# Nanobody mutations against the Clp protease adapter ClpS

Target, ATP-dependent Clp protease adapter protein ClpS: MHAPSEIRLTFNQDRPQSNEDDGSGLAVQEAKPILQAPPMYKVVLFNDDYTPMDFVVEVLETFFSLNRELATKIMLTVHTEGRAVCGLFTRDIAETKAMQVNQYARESQHPLLCEIEKDG

Starting nanobody, numbered sequentially along the chain: QVQLQESGGGLVQAGGSLRLSCAASGSISSSYQMGWYRQAPGKQREFVAISHGDRIKYAGSVKGRFTISRDNAKNTVYLQMNSLEPEDTAVYYCNVINDRENYWGQGTQVTVSA

A model of the two together, with the target as the first chain:
């Protein structure tokens, strides 16, 4: 077996004919990018002594599409445990949601902090 | 699957108006959050207007001057920009996002001269 993903993509400015005839040789190339699971990221809220609890609930409902019951539960977890995961997303989605939350919090004059963490 | 194309940017004098359009290649369901974002040189991208269901949020700097709307028949989202200021100069991006999909347009330049 040739070394798959480490086999010199850098070596090959032009695509080499290093295919393997272990079936449909065509399908191997296209299937590899599809078979790779994207890395996932947690979006995390952190507790502070100043952000009102109902603002945290509003953030969760607005930016994470959570209903009031679940948003309240996550807000209480932030309060009691110091942090809570709001959801798990691909990196680009997690970054976008964190940007939305942090900007909204600052413009609402709250120190609420939202960060992303790689899952795993 | 969804592709977004912004248009309507350009050069305008302060106090002027522009209307940005964002055409989507497919239907945008109510489950998607839609928004306009901007990025000025040397600054981080920020949201300008976000719409999801009955909720609309505007950045504080544009509230009262900008209006987000949608025309479902045309799969198009709009940003009406009034009373433009030089600080509104940026590349403006359309965004459509839910928990599994995130689509960005290529951006359209808005330049507001003093």
């Amino acid at each position: 077996m040739h070394a798959p993903s480490e086999i010199r993509l850098t070596f090959n400015q032009d695509r080499p004919q290093s295919n393997e005839d272990d079936g449909s040789g065509l399908a191997v190339q296209e299937a590899k990018p599809i078979l790779q699971a994207p890395p996932m990221y947690k979006v995390v809220l952190f507790n502070d002594d100043y952000t009102p609890m109902d603002f945290v609930v509003e953030v969760l409902e607005t930016f994470f599409s959570l209903n009031r019951e679940l948003a309240t539960k996550i807000m209480l977890t932030v309060h009691t445990e110091g942090r809570a995961v709001c959801g798990l997303f691909t990196r680009d989605i997690a970054e976008t949601k964190a940007m939305q939350v942090n900007q909204y919090a600052r413009e609402s004059q709250h120190p609420l902090l939202c960060e992303i963490e790689k899952d795993g | 699957q969804v592709q977004l194309q912004e248009s309507g940017g350009g050069l305008v004098q302060a106090g002027g108006s522009l209307r940005l359009s964002c055409a989507a290649s497919g239907s945008i369901s109510s489950s998607y959050q839609m928004g306009w974002y901007r990025q000025a040189p040397g600054k981080q991208r920020e949201f300008v207007a976000i719409s999801h269901g009955d909720r609309i949020k505007y950045a504080g700097s544009v509230k009262g001057r900008f209006t987000i709307s949608r025309d479902n028949a045309k799969n198009t989202v709009y940003l009406q920009m009034n009373s433009l200021e030089p600080e509104d100069t940026a590349v403006y991006y359309c965004n459509v996002i839910n928990d599994r999909e995130n689509y960005w347009g290529q951006g359209t330049q808005v330049t507001v001269s003093a």

All structures and effects on binding here come from computation, not experiment.

## Q33Y and A59K

In the starting design, our first parent, binder Q33 in CDR1 hydrogen-bonds to target Q100, and A59 in CDR2 grazes target Q103 and E107. On a budget that covers only improved binders, does Q33Y with A59K qualify?

Prediction: It doesn't; binding drops sharply. The mutant has no reliable pose. Tyrosine may fit poorly where glutamine's amide meets target Q100, but the two mutations are not separated.

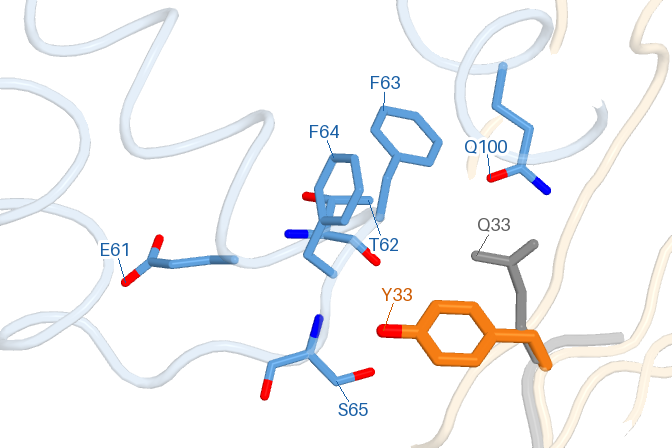
Q33Y overlaid on the parent's pose near target T62, F63 and Q100, with the old side chain gray, the new one orange and target residues blue. In every panel, a dashed line is a polar contact in that particular model; only those that persist from model to model count as bonds in the text.

## I50N and K57Y

In CDR2, binder I50 rests against target Q100. Binder K57 forms a salt bridge with target E58, lies against T62 and Y104, and hydrogen-bonds to Y104. If I50N and K57Y were the only differences from the parent, would binding stay the same?

Prediction: No, it would decrease greatly. No dependable complex emerges. Asparagine may give up useful hydrophobic packing, or the tyrosine ring may crowd the target's helices.

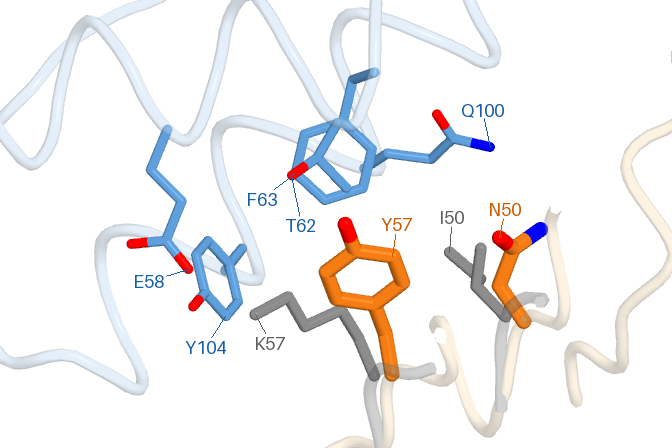
K57Y and I50N overlaid on the parent's pose near target E58, T62, Q100 and Y104.

## Q33H, K57T and N102H

Binder Q33 bonds to target Q100, and K57 meets target E58, T62 and Y104. In CDR3, binder N102 hydrogen-bonds to target D92 and T96 and touches I93. Good or bad for binding: Q33H, K57T and N102H together?

Prediction: Very bad. The model cannot place this mutant with confidence. Histidine rings may not reproduce the amides' hydrogen-bond geometry, though any of the mutations could contribute.

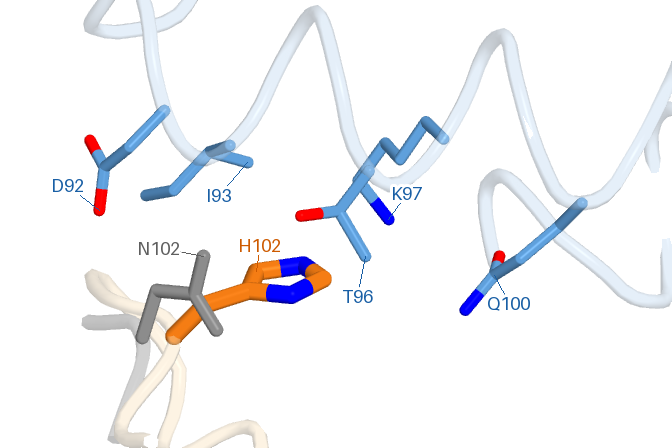
N102H overlaid on the parent's pose near target D92, I93 and T96.

## H52W, R55D and N102R

In CDR2, binder H52 touches target S65, while R55 lies along target E61 and T62, pairing with E61's charge. Binder N102 bonds to target D92 and T96. True or false: relative to the parent, H52W, R55D and N102R would favor binding.

Prediction: False; they would strongly disfavor it. The pose is uncertain. An aspartate facing target E61 could turn attraction into repulsion, and the other replacements add bulk at existing contacts.

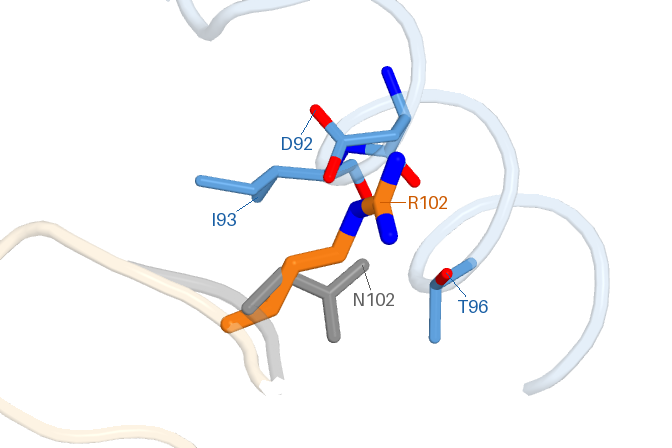
N102R overlaid on the parent's pose beside target D92, I93 and T96.

## Y58S and A59V

Binder Y58 in CDR2 only brushes target E107, and A59 brushes target Q103 and E107. Does Y58S with A59V make the cut as an improvement?

Prediction: It doesn't; binding falls steeply. The pose shifts, with V59 against target E107 and S58 skimming target Y104. Some contacts appear elsewhere, but binder K57 loses its hydrogen bond to target Y104, and binder D99 its salt bridge to target K97. Perhaps the original residues help seat the nanobody.

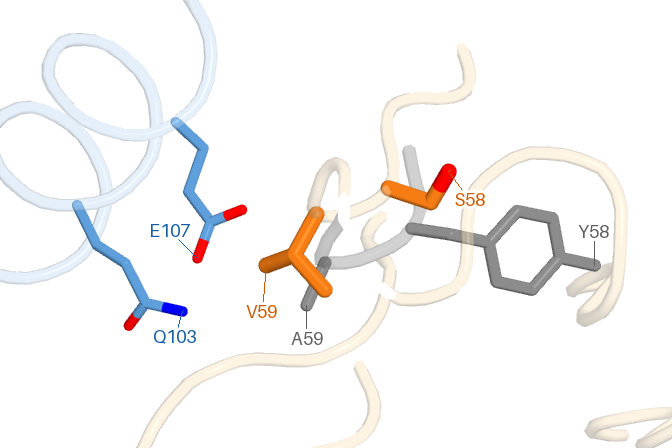
A59V and Y58S near target Q103 and E107.

## R55F and N95D

Binder R55 pairs with target E61 and rests on T62, while N95 in CDR3 scarcely reaches target T96. With R55F and N95D, would binding be unchanged?

Prediction: No, it would be much weaker. The nanobody docks differently: F55 now grazes target D92 and T96, and D95 makes no lasting contact. Losing the salt bridge may unmoor CDR2, although N95D could also matter.

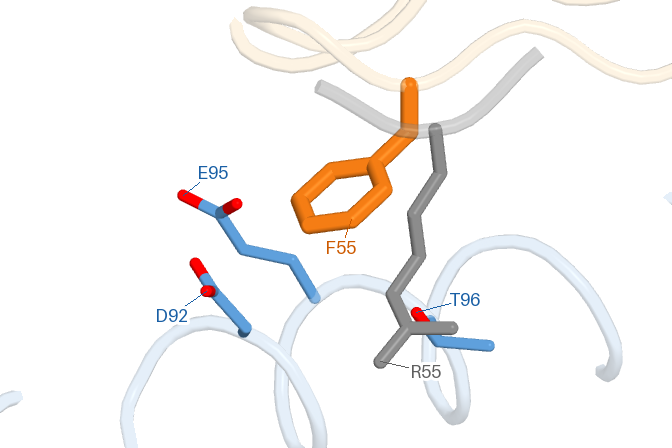
R55F near target D92, E95 and T96, with the parent overlaid on the new pose.

## N95T and R100L

In CDR3, binder N95 lightly touches target T96, and R100 lightly touches target I93. Are N95T and R100L good or bad for binding?

Prediction: Very bad. No trustworthy pose is found, which such faint original contacts do not explain.

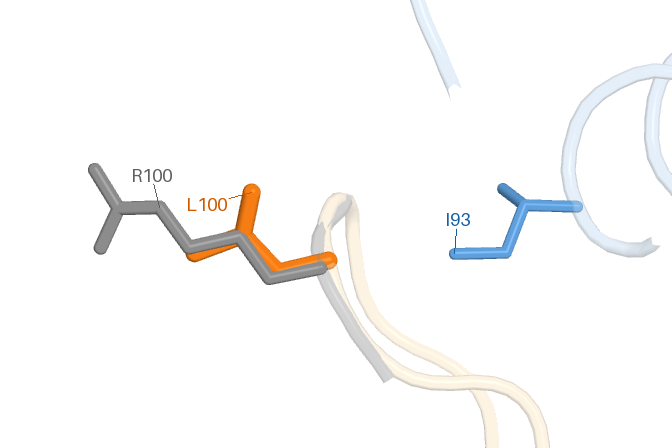
R100L overlaid on the parent's pose near target I93.

## A59K, R100F and E101W

Binder A59 grazes target Q103 and E107, while R100 and E101 in CDR3 graze target I93. True or false: A59K, R100F and E101W would favor binding.

Prediction: False; binding would be about the same, so the parent stays. K59 gains a salt bridge to target E107, but both aromatic rings remain at the fringe of target I93. Since A59K is tolerated here, Q33Y becomes the likelier cause of their earlier joint loss.

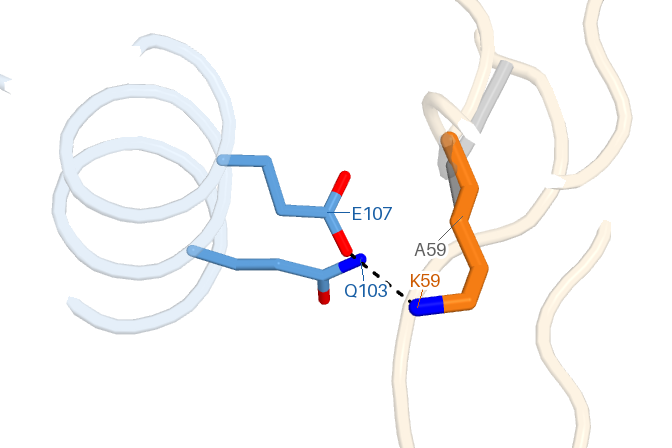
A59K beside target Q103 and E107.

## K57V and E101D

Binder K57 pairs with target E58, touches T62 and Y104, and hydrogen-bonds to Y104. Binder E101 barely reaches target I93. If only gains are worth paying for, does K57V with E101D qualify?

Prediction: It qualifies; binding goes up, and this mutant becomes the parent. V57 keeps the packing against target Y104, and D101 stays peripheral. Binder H52 gains a hydrogen bond to target S65, while binder D99 loses its salt bridge to target K97. Lysine's charge proves dispensable, and compact valine may let CDR2 settle better, though neither mutation is tested alone.

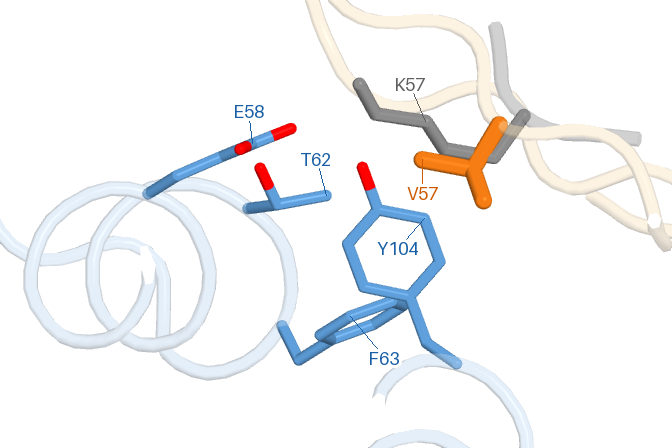
K57V among target E58, T62, F63 and Y104.

## Y32I, I97E and N98D

Binder Y32 in CDR1 has no persistent target contact. In CDR3, I97 sits against target I93 and T96, and N98 skims target I93 and K97. Would Y32I, I97E and N98D leave binding where it is?

Prediction: No, it would increase, and all three mutations pass into the new parent. Binder E97 still touches target I93 and adds a salt bridge to target K97. I32 grazes target S65, and D98 grazes target I93. In the framework, binder Y37 gains packing against target T96, and W104 a hydrogen bond to target D92. Glutamate plausibly suits this mixed surface by offering both a carbon stem and a negative tip, but the gain belongs to the set.

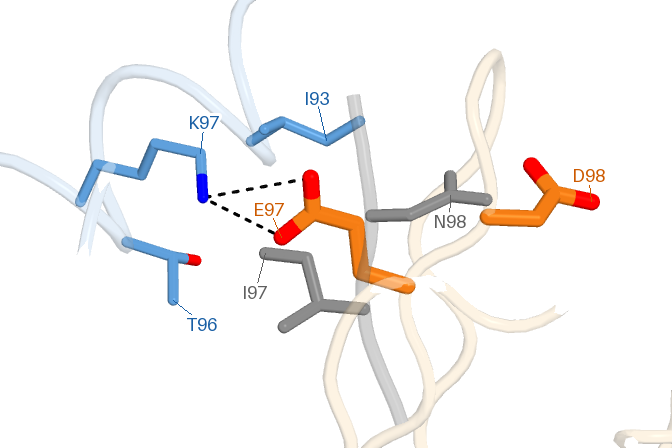
I97E and N98D near target I93, T96 and K97.

## Y58Q, A59M and N102D

Binder Y58 and A59 lie loosely by target E107. Binder N102 now rests against target D92 and I93 and hydrogen-bonds to T96. Good or bad for binding: Y58Q, A59M and N102D?

Prediction: Very bad. The model settles on no reliable arrangement. D102 would put a negative charge beside target D92, a possible source of repulsion, and the CDR2 mutations may add to the cost.

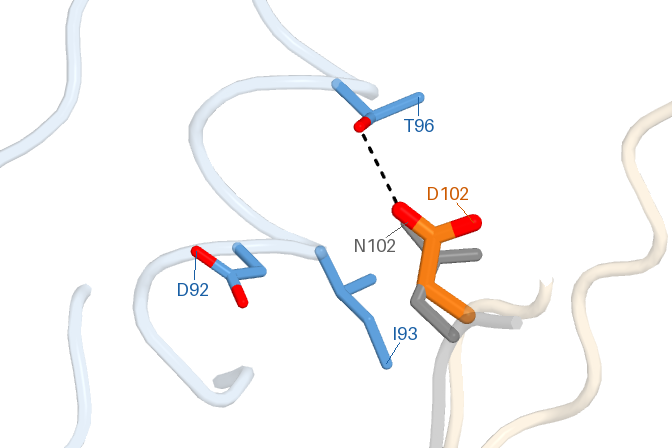
N102D near target D92, I93 and T96.

## H52Y, A59G and E97T

Binder H52 now nestles against target F63, F64 and S65, hydrogen-bonding to S65 and the T62 backbone. Binder A59 brushes target Q103 and E107, and E97 engages target I93 and K97. True or false: H52Y, A59G and E97T would favor binding.

Prediction: False; they would disfavor it. The pose shifts, Y52 retains only packing against target S65, and G59 remains marginal. T97 touches target I93 without the salt bridge, and binder W104 loses its bond to target D92. The lost polar contacts probably contribute.

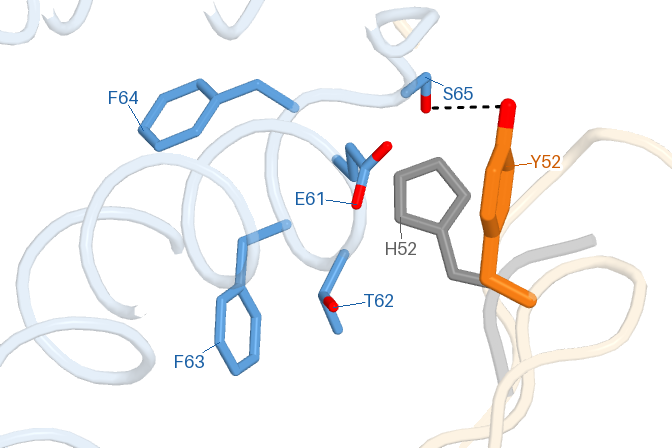
H52Y beside target T62, F63, F64 and S65.

## E97F and D101L

Binder E97 touches target I93 and pairs with target K97, while D101 skims target I93. Would E97F with D101L earn a place among improved binders?

Prediction: It wouldn't; binding goes far down. F97 spreads across target I93, T96 and K97, and L101 stays peripheral. Binder D99 regains its salt bridge to target K97, but binder Y37 loses target T96 and binder W104 loses its bond to target D92. Broader hydrophobic contact apparently cannot replace the parent's arrangement.

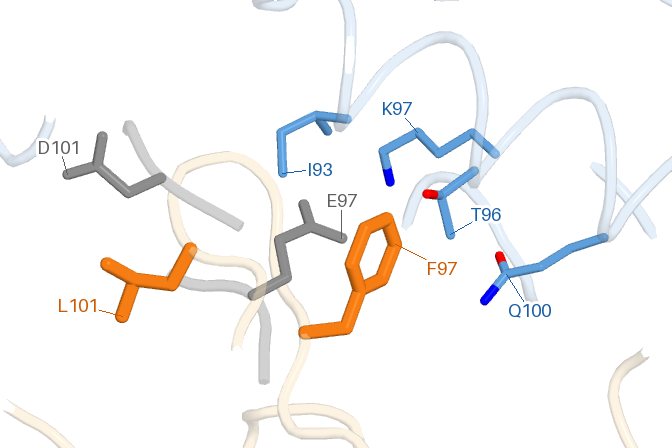
E97F and D101L near target I93, T96 and K97.

## E97W and R100L

Binder E97 meets target I93 and K97, and R100 brushes target T90 and I93. If E97W and R100L were the only changes, would binding hold steady?

Prediction: No, it would decrease greatly. No convincing pose remains. Tryptophan removes the charge pairing and may be too bulky, but R100L also appeared in an earlier steep loss.

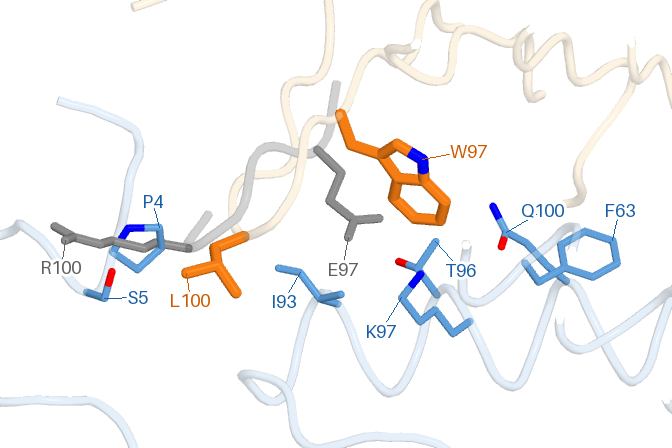
E97W and R100L overlaid on the parent's pose near target I93, T96 and K97.

## R55D and Y58W

Binder R55 lies along target E61 and T62, with a salt bridge to E61, and Y58 grazes target E107. Is R55D with Y58W good or bad for binding?

Prediction: Very bad. D55 has no stable target contact, and W58 still only grazes target E107. Every mutant lacking R55 fares poorly, suggesting that its reach and positive charge matter, though it never changes alone.

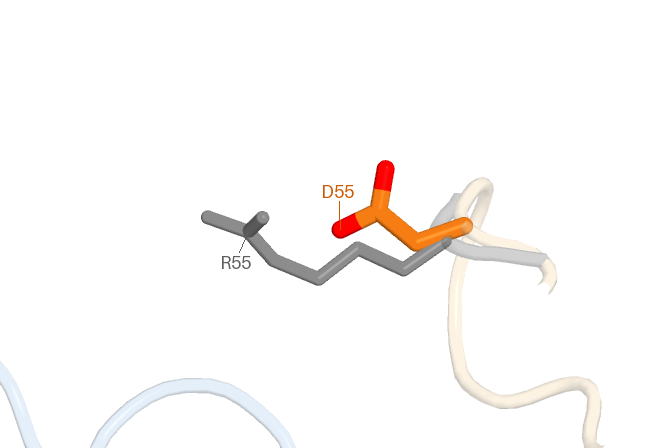
R55D with the parent overlaid on the new pose, and no target residue near enough to draw.

## V57I and N102I

Binder V57 rests on target Y104, while N102 touches target D92 and I93 and hydrogen-bonds to T96. True or false: V57I and N102I would favor binding.

Prediction: False; they would weaken it. I57 reaches target T62 as well as Y104. I102 lies against target D92, I93 and T96 but cannot form the side-chain hydrogen bond, and binder Y37 loses contact with target T96. The extra packing seemingly does not repay these losses.

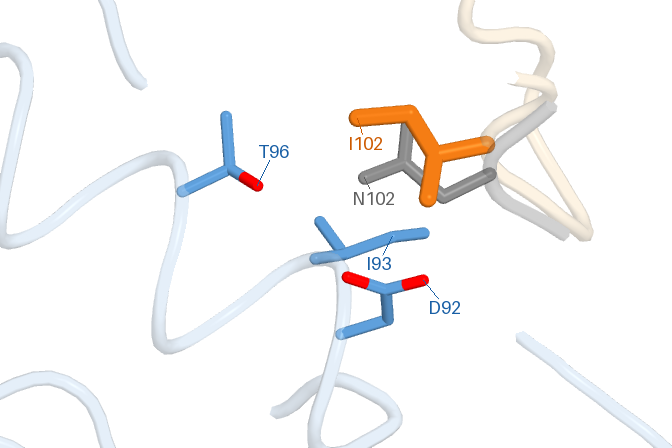
N102I against target D92, I93 and T96.

## Y58I, E97D and D101N

Binder Y58 skims target E107, E97 engages target I93 and K97, and D101 skims target I93. Do Y58I, E97D and D101N qualify as an improvement?

Prediction: They don't; binding goes down. The pose shifts, I58 has no steady contact, and N101 remains marginal. D97 keeps the salt bridge to target K97 but loses the packing against target I93. Glutamate's extra length may therefore matter, although removing Y58 could also be costly.

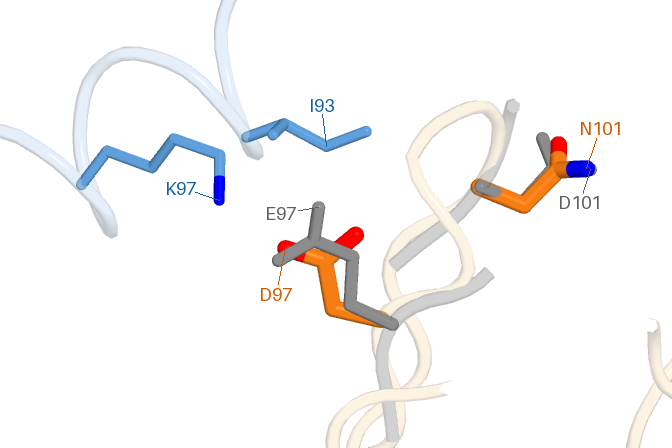
E97D and D101N near target I93 and K97, with the parent overlaid on the new pose.

## The best design

The best design carries Y32I, K57V, I97E, N98D and E101D. It has a confidently modelled interface and is predicted to bind far better than the start.

Its sequence: QVQLQESGGGLVQAGGSLRLSCAASGSISSSIQMGWYRQAPGKQREFVAISHGDRIVYAGSVKGRFTISRDNAKNTVYLQMNSLEPEDTAVYYCNVEDDRDNYWGQGTQVTVSA

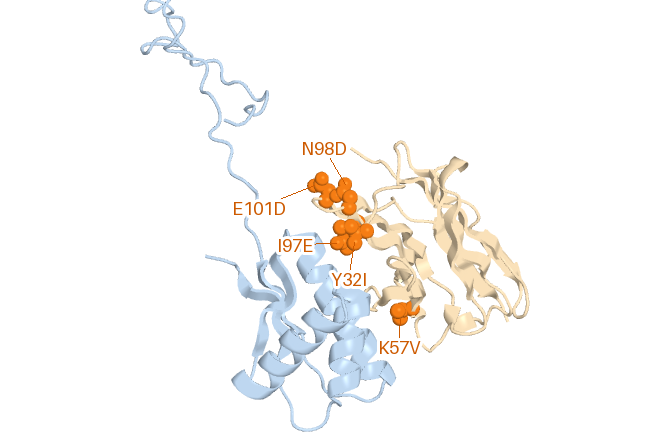
The final complex, with the target pale blue, the binder pale orange and side chains that differ from the start as orange spheres.

## What ClpS wants from a binder

The predictions favor a mixture of packing and well-placed polar groups on a mostly helical surface. At its center, binder Q33 and Y37 hydrogen-bond to target Q100, while binder F47 and I50 pack around that residue. In CDR2, they favor histidine at 52 for the target's T62 to S65 stretch, arginine at 55 for target E61, and compact valine at 57 against target Y104. In CDR3, they favor glutamate at 97, which reaches both target I93 and K97, and neutral, polar asparagine at 102 for target T96. Framework W104 adds a hydrogen bond to target D92.

The predictions discourage acidic binder residues facing target E61 or D92, large rings at binder 33 or 97, and trading hydrogen bonds for bulk. Replacing binder Y58 also consistently accompanies losses, despite its faint contact. Because the mutations always come in groups, these preferences at single positions remain inferences.